User: A phenylalanine on a helix of the BrnT family toxin from Pseudomonadota lies beside a group of strands rich in valine and tyrosine. How does this nanobody meet that site?

Target: MRVHFDPAKNERNVRNRGLSFELAAEFDFETALVYVDERRDYGETRYVALGLLDGRLHVLCFTEASDGIRVISFRKANSREVSRYAKVESSR

Starting nanobody: EVQLLESGGGLVQPGGSLRLSCAASGFDIFSYSTSWVRQAPGKGPEWVSGIVPGIDMTYYADSVKGRFTISRDNSKNTLYLQMNSLRAEDTAVYYCARARFGGVRGGFDYRGQGTLVTVSS

This is the structural model for those sequences.
Amino acid sequence: MRVHFDPAKNERNVRNRGLSFELAAEFDFETALVYVDERRDYGETRYVALGLLDGRLHVLCFTEASDGIRVISFRKANSREVSRYAKVESSR
Amino acid sequence: EVQLLESGGGLVQPGGSLRLSCAASGFDIFSYSTSWVRQAPGKGPEWVSGIVPGIDMTYYADSVKGRFTISRDNSKNTLYLQMNSLRAEDTAVYYCARARFGGVRGGFDYRGQGTLVTVSS
Repeated sequence: MRVHFDPAKNERNVRNRGLSFELAAEFDFETALVYVDERRDYGETRYVALGLLDGRLHVLCFTEASDGIRVISFRKANSREVSRYAKVESSR
Repeated sequence: EVQLLESGGGLVQPGGSLRLSCAASGFDIFSYSTSWVRQAPGKGPEWVSGIVPGIDMTYYADSVKGRFTISRDNSKNTLYLQMNSLRAEDTAVYYCARARFGGVRGGFDYRGQGTLVTVSS
């Protein structure tokens, strides 16, 4: 799986959050909660994934690419998102 | 409105093959995490395989890796499970399941009625 992104957006995310979009290649999609972002018609399907990276929950927004994904945004999860993830895990 | 309909189960000898289908209606199968879950008699549900929407990534339980293959046909809105080298312990009712705010391993909001697979000589 290849990870595509806008280099300028990635540089800003590294500066502001210490988080390279390249790390999406190590994101745990197997245990992630993934849904379609239906808030607007973006002209393409956008996905939001709530999942683990290096043992900590993150939020990854991405679109399909022919050989992987294109990252739109990537950040650590907030406390509400952590709680939501935990509730889904406990309701299995 | 949302429906999942499994088919393709039956009686098969050990070492045989079956292909299960799950016809989805009321939603686009490629937009959701979808999975196969099985339940053997007297046991709890066991996750078998799943496919993540938006990427070409599939996941398998260790007990089925190398024998089972999950796939989708978006033009038919259908999820498949190709099962090869079947064993007696694969005997179960097989369900397909969808998650809206869950993942491939759980958080399912809909599943079908299931299709019975019996592996016996």

Model: All the structures and binding outcomes here come from computation, and none is measured. Numbering runs sequentially along each chain, not by an antibody scheme.

That residue is target Phe29, contacted by Val52, Ile55 and Tyr59 of the binder's CDR2 loop. Binder Pro53 rests against target Val34 and Tyr47. In CDR3, Phe101 meets target Tyr35, Gly102 makes a backbone hydrogen bond with target Val34, and Arg100 and Arg105 form salt bridges with target Glu38 and Glu30, respectively.

User: What happens on changing binder tyrosine 59 to alanine?

Model: The candidate is inferior by the score. Tyr59 lies against target Phe29 and Glu30, a surface that alanine's methyl group probably cannot cover, although no reliable pose emerges to show this. The starting sequence remains the working design.

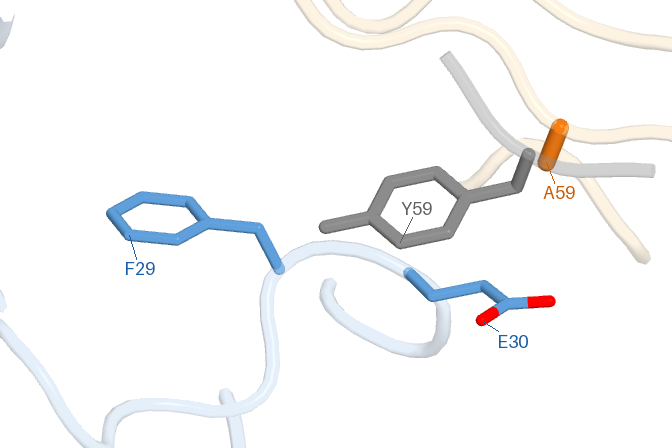
Tyrosine 59 to alanine, with the old side chain gray, the new one orange, and target Phe29 and Glu30 blue. The close-ups each come from a single predicted structure, whose polar contacts are dashed; the text follows the consensus of the predictions, so the two can differ.

User: What about valine 52 to isoleucine with proline 53 to alanine?

Model: The score is about level, so neither is kept. Position 52 still contacts target Phe29 and Val34, and position 53 target Val34 and Tyr47. Added packing by binder Phe30 and Met57 brings no net advantage.

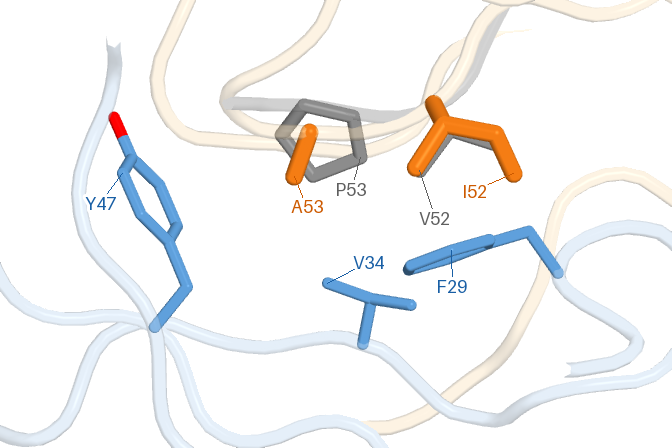
Valine 52 to isoleucine and proline 53 to alanine, beside target Phe29, Val34 and Tyr47.

User: And valine 104 to tyrosine, in CDR3?

Model: By the score, it is inferior. Val104 only grazes target Glu30 and Ala32. A large ring may not fit there, but this candidate cannot be placed with confidence.

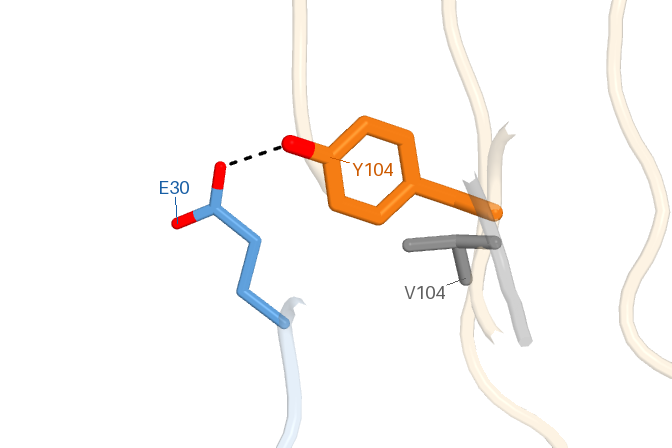
Valine 104 to tyrosine, near target Glu30.

User: Suppose valine 104 to tyrosine comes with proline 53 to isoleucine?

Model: That pair is also inferior to the working design. It replaces a rigid proline resting on target Val34 and Tyr47, and the resulting pose is uncertain. Since Tyr104 is unfavorable alone, the isoleucine's own effect is unclear.

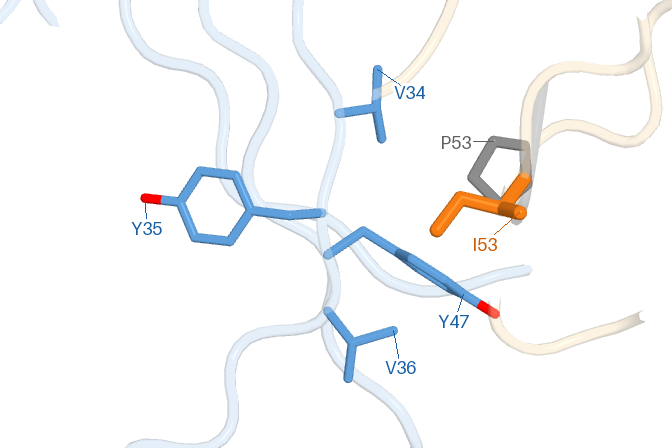
Proline 53 to isoleucine, with target Val34, Tyr35, Val36 and Tyr47.

User: How do phenylalanine 30 to tyrosine and glycine 54 to phenylalanine fare?

Model: Together they are inferior by the score. Both original residues lightly touch target Tyr47, and Gly54 also borders target Phe62 and Glu64. Crowding at position 54 is plausible, but two changes and no dependable pose leave the cause open.

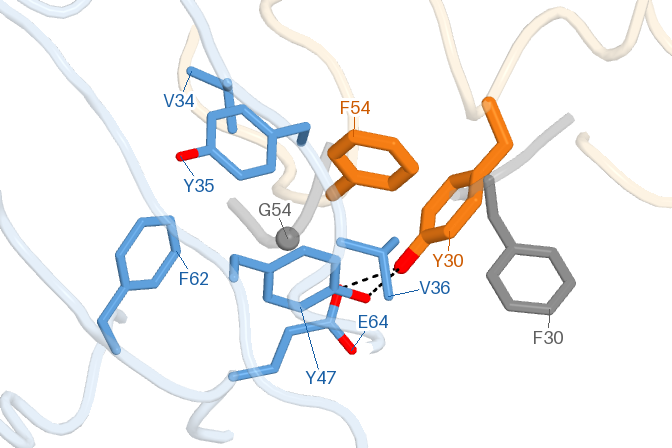
Phenylalanine 30 to tyrosine and glycine 54 to phenylalanine, near target Tyr47, Phe62 and Glu64.

User: What of glycine 54 to asparagine with glycine 106 to arginine?

Model: This candidate scores as inferior. Binder Gly106 skims target Arg92, so an arginine might meet repulsion, and replacing either glycine could restrict its loop. The pose is too uncertain to separate these ideas.

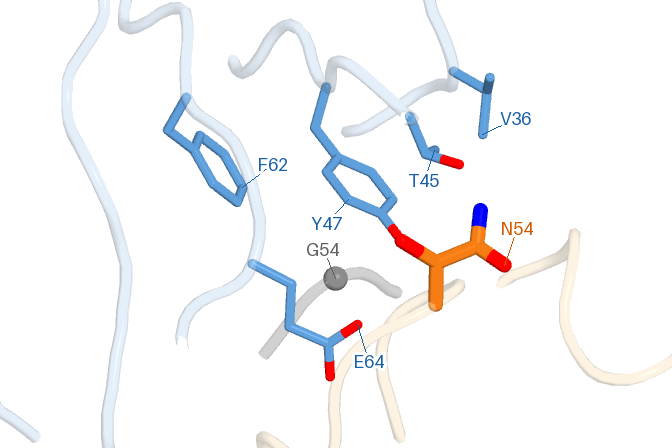
Glycine 54 to asparagine, among target Tyr47, Phe62 and Glu64.

User: What does phenylalanine 30 to arginine do?

Model: It is superior by the score, and Arg30 enters the working design. Where phenylalanine only brushes target Tyr47, this CDR1 arginine makes a backbone hydrogen bond to it and a salt bridge with target Glu64. The positive charge probably suits that acidic spot, and may offset binder Asp56, which now sits near the same glutamate.

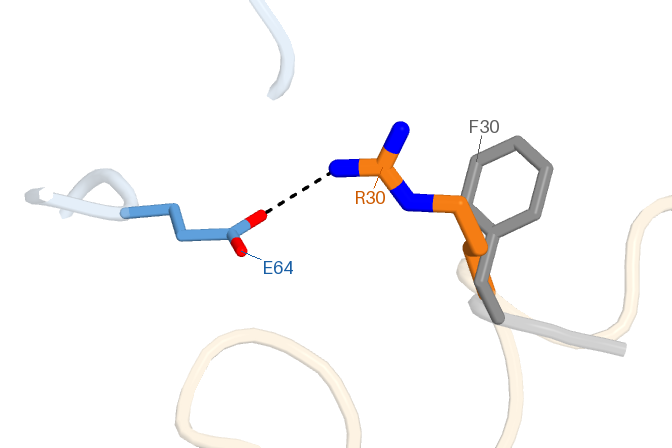
Phenylalanine 30 to arginine, beside target Glu64.

User: From there, what about glycine 102 to asparagine?

Model: The result is far inferior by the score. Gly102 pairs backbone to backbone with target Val34, and the asparagine candidate has no trustworthy pose. Such a close approach to a strand may leave little room for a side chain.

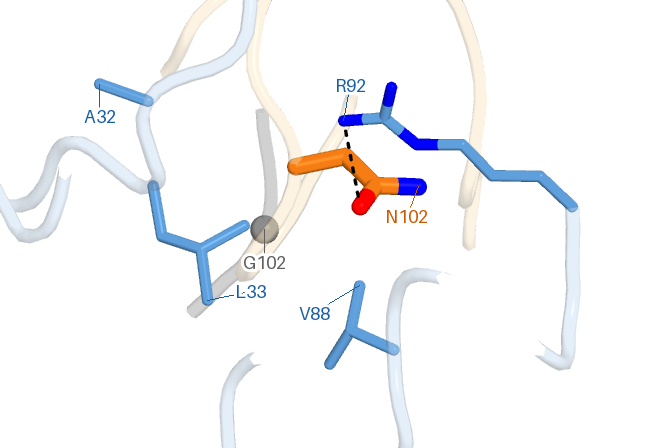
Glycine 102 to asparagine, with target Ala32, Leu33, Val88 and Arg92.

User: And tyrosine 59 to serine?

Model: Serine is inferior by the score. It keeps contact with target Glu30 but loses Phe29, and binder Gly102 loses its hydrogen bond. Binder Met57 comes to lie against Phe29 and Glu30, apparently without making up for the ring.

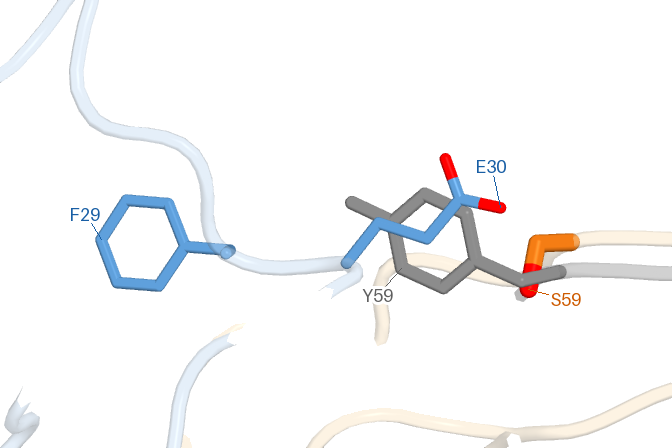
Tyrosine 59 to serine, beside target Phe29 and Glu30.

User: How about tyrosine 59 to tryptophan?

Model: It too scores as inferior. Tryptophan contacts both target Phe29 and Glu30 and adds a hydrogen bond to Glu30, yet the bond from binder Gly102 disappears again. With smaller and larger replacements both behind, tyrosine's particular size seems to suit this spot.

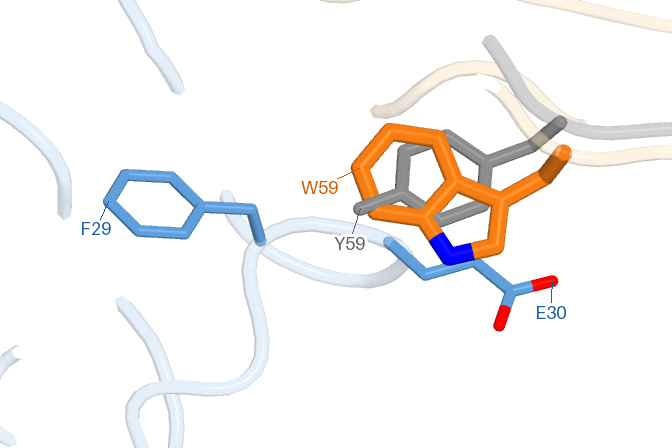
Tyrosine 59 to tryptophan, beside target Phe29 and Glu30.

User: What follows from arginine 105 to asparagine?

Model: The candidate is inferior by the score. Asparagine removes a positive charge near target Arg92, but gives up the salt bridge with target Glu30. Binder Phe101 also shifts from target Tyr35 to Leu33 and Val88, suggesting that the bridge helps position CDR3.

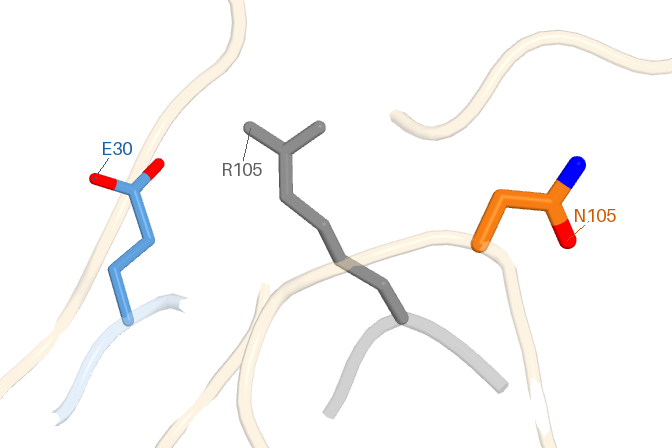
Arginine 105 to asparagine, near target Glu30.

User: And phenylalanine 101 to valine together with arginine 105 to lysine?

Model: By the score, the combination is inferior. Lysine preserves the charge facing target Glu30, while valine removes the ring lying against target Tyr35. No reliable pose shows which matters.

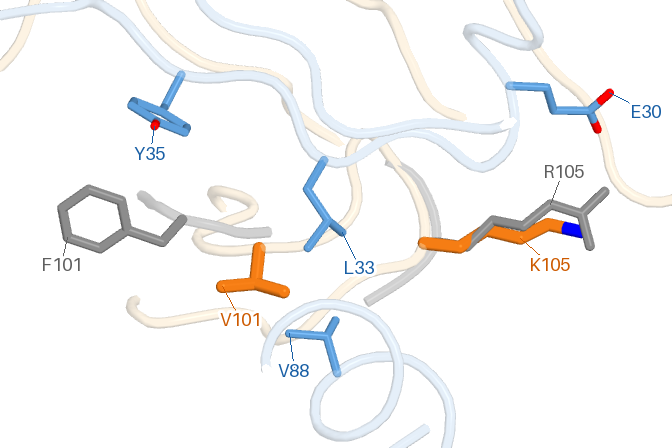
Phenylalanine 101 to valine and arginine 105 to lysine, laid onto the earlier design's pose near target Glu30 and Tyr35.

User: What about phenylalanine 101 to valine alone?

Model: That is inferior as well, so this change could account for the pair's result. The placement is again uncertain, but a short, branched side chain probably cannot reproduce the aromatic contact with target Tyr35.

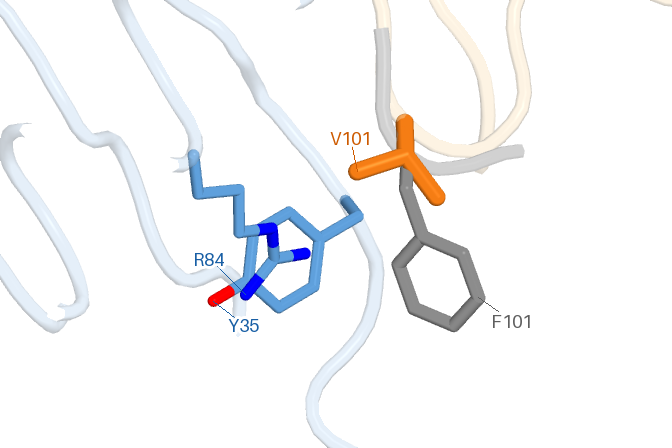
Phenylalanine 101 to valine, with target Tyr35 and Arg84.

User: How does glycine 54 to proline fare?

Model: It is far inferior by the score. Glycine's faint contacts with target Tyr47, Phe62 and Glu64 do not explain so large a drop, and the new pose is unresolved. Proline may forbid a backbone turn that CDR2 needs, consistent with the other candidates that replace this glycine.

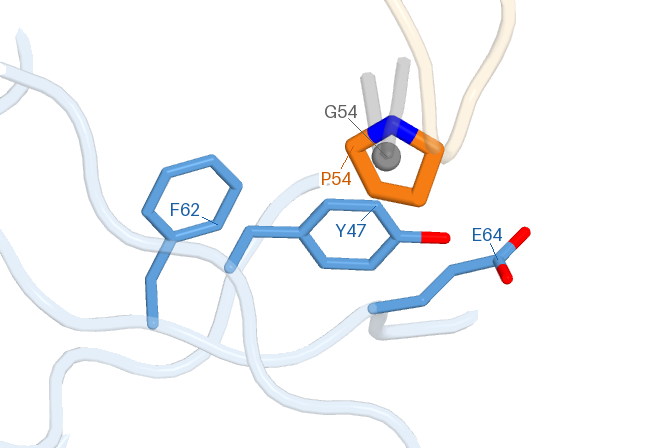
Glycine 54 to proline, near target Tyr47, Phe62 and Glu64.

User: What happens with isoleucine 55 to valine plus arginine 105 to lysine?

Model: This pair is superior by the score, and both join Arg30 in the working design. Val55 retains target Phe29, Phe62 and Ile69 and adds Met1. Lys105 keeps the salt bridge with target Glu30 and lies against both it and Arg92. Binder Met57 gains target Phe29, although binder Gly102 loses its hydrogen bond. The smaller valine may seat CDR2 better in the hydrophobic patch, but neither change can be credited alone.

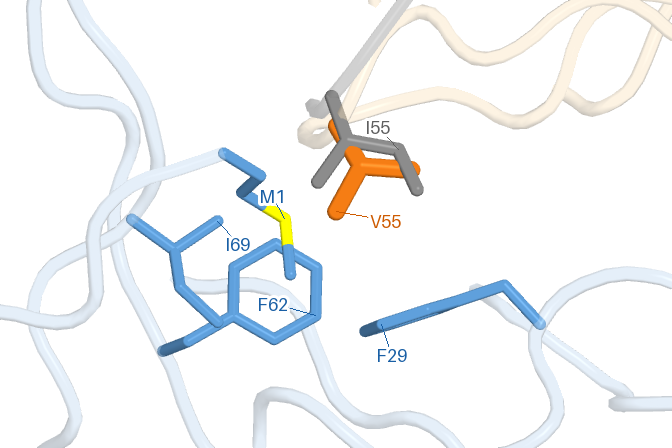
Isoleucine 55 to valine, among target Met1, Phe29, Phe62 and Ile69.

User: And serine 31 to phenylalanine, in CDR1?

Model: The candidate is far superior by the score and becomes the working design. Serine hardly reaches target Val36, whereas phenylalanine rests against Val36, Thr45 and Tyr47. Covering this largely nonpolar strand surface probably explains the gain in predicted binding. Binder Gly102 recovers its hydrogen bond, while binder Arg30 loses its own to target Tyr47.

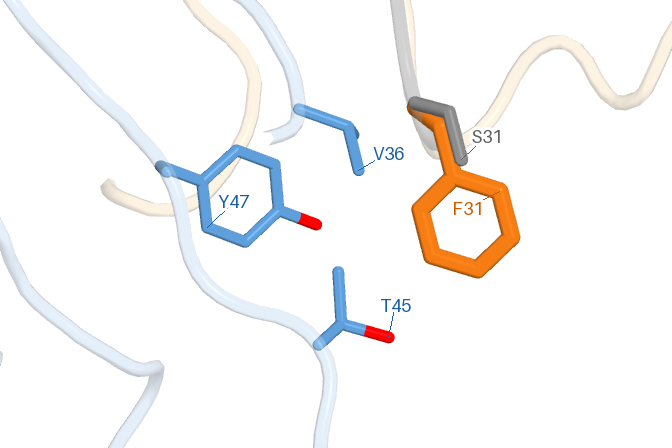
Serine 31 to phenylalanine, beside target Val36, Thr45 and Tyr47.

User: What does methionine 57 to valine do?

Model: By the score, it is far inferior. Methionine reaches target Phe29, while valine merely brushes target Met1. Both are hydrophobic, so the length and flexibility of methionine seem to be what count.

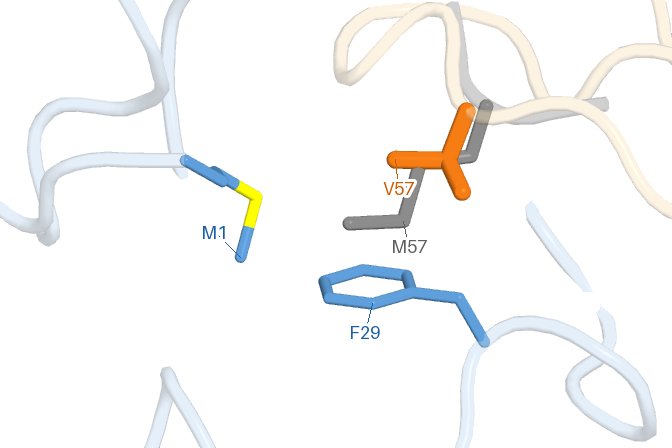
Methionine 57 to valine, near target Met1 and Phe29.

User: What about proline 53 to threonine with valine 55 back to isoleucine?

Model: These score as inferior. Thr53 keeps target Val34 and Tyr47, but position 55 loses target Ile69, and binder Val52 and Tyr59 both lose target Phe29. CDR2 appears to sit less snugly, and either change could be responsible.

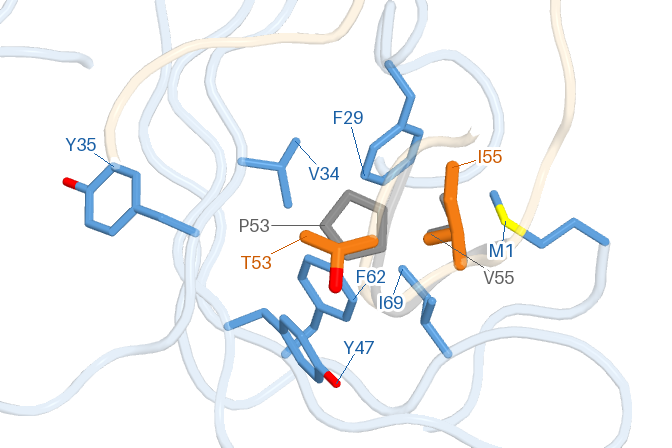
Proline 53 to threonine and valine 55 to isoleucine, with target Phe29, Val34, Tyr47, Phe62 and Ile69.

User: And phenylalanine 101 to tyrosine?

Model: The two are about equal by the score, so Phe101 stays. Tyrosine preserves the contact with target Tyr35 and adds a backbone hydrogen bond with target Arg84, to no evident benefit. The shared ring is probably the useful part.

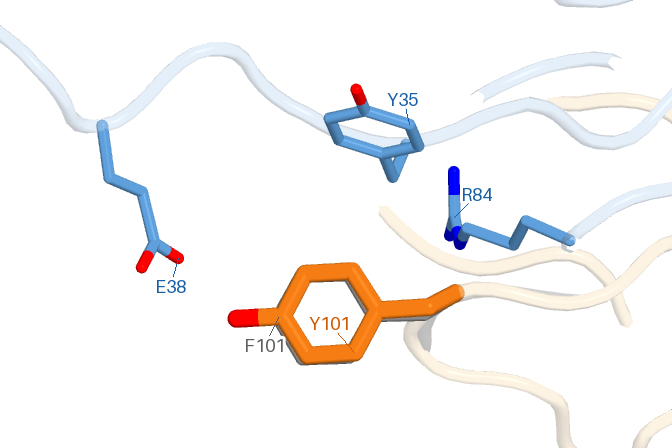
Phenylalanine 101 to tyrosine, near target Tyr35, Glu38 and Arg84.

User: Which design is best overall?

Model: It is the one carrying phenylalanine 30 to arginine, serine 31 to phenylalanine, isoleucine 55 to valine and arginine 105 to lysine. It is far superior to the start by the score, and its interface is predicted with confidence.

Final nanobody: EVQLLESGGGLVQPGGSLRLSCAASGFDIRFYSTSWVRQAPGKGPEWVSGIVPGVDMTYYADSVKGRFTISRDNSKNTLYLQMNSLRAEDTAVYYCARARFGGVKGGFDYRGQGTLVTVSS

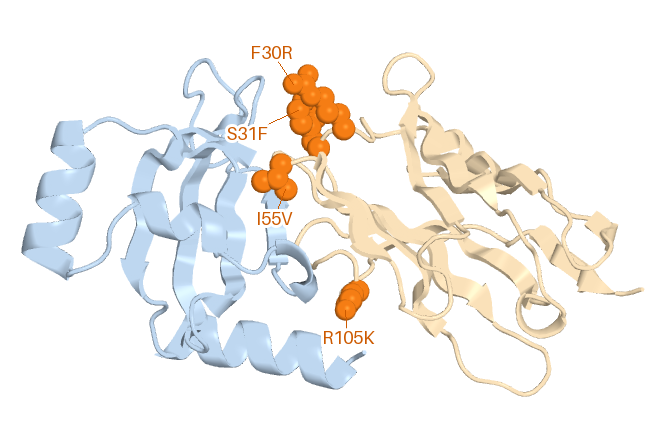
The whole final complex, with the target pale blue, the binder pale orange and the side chains that differ from the start as orange spheres.

User: What does this target want from a binder?

Model: The predictions favor close hydrophobic cover of two neighboring patches. Around target Phe29, that means compact valines at binder positions 52 and 55, a long methionine at 57 and tyrosine at 59. Across target Val34, Val36, Thr45 and Tyr47, it means phenylalanine at binder position 31, the change with the largest gain, beside a small residue such as Pro53. Binder position 101 adds a ring, phenylalanine or tyrosine, against target Tyr35.

They also favor positive side chains facing the target's glutamates: Arg30 near Glu64, Arg100 at Glu38, and lysine or arginine at position 105 for Glu30. Binder positions 54 and 102 fare best as glycine, probably for loop shape and a close backbone approach.

They disfavor shortening binder residues 57, 59 or 101, enlarging 59 or 104, and removing the charge at 105. An extra hydrogen bond alone, as with Trp59 or Tyr101, is not enough to improve predicted binding.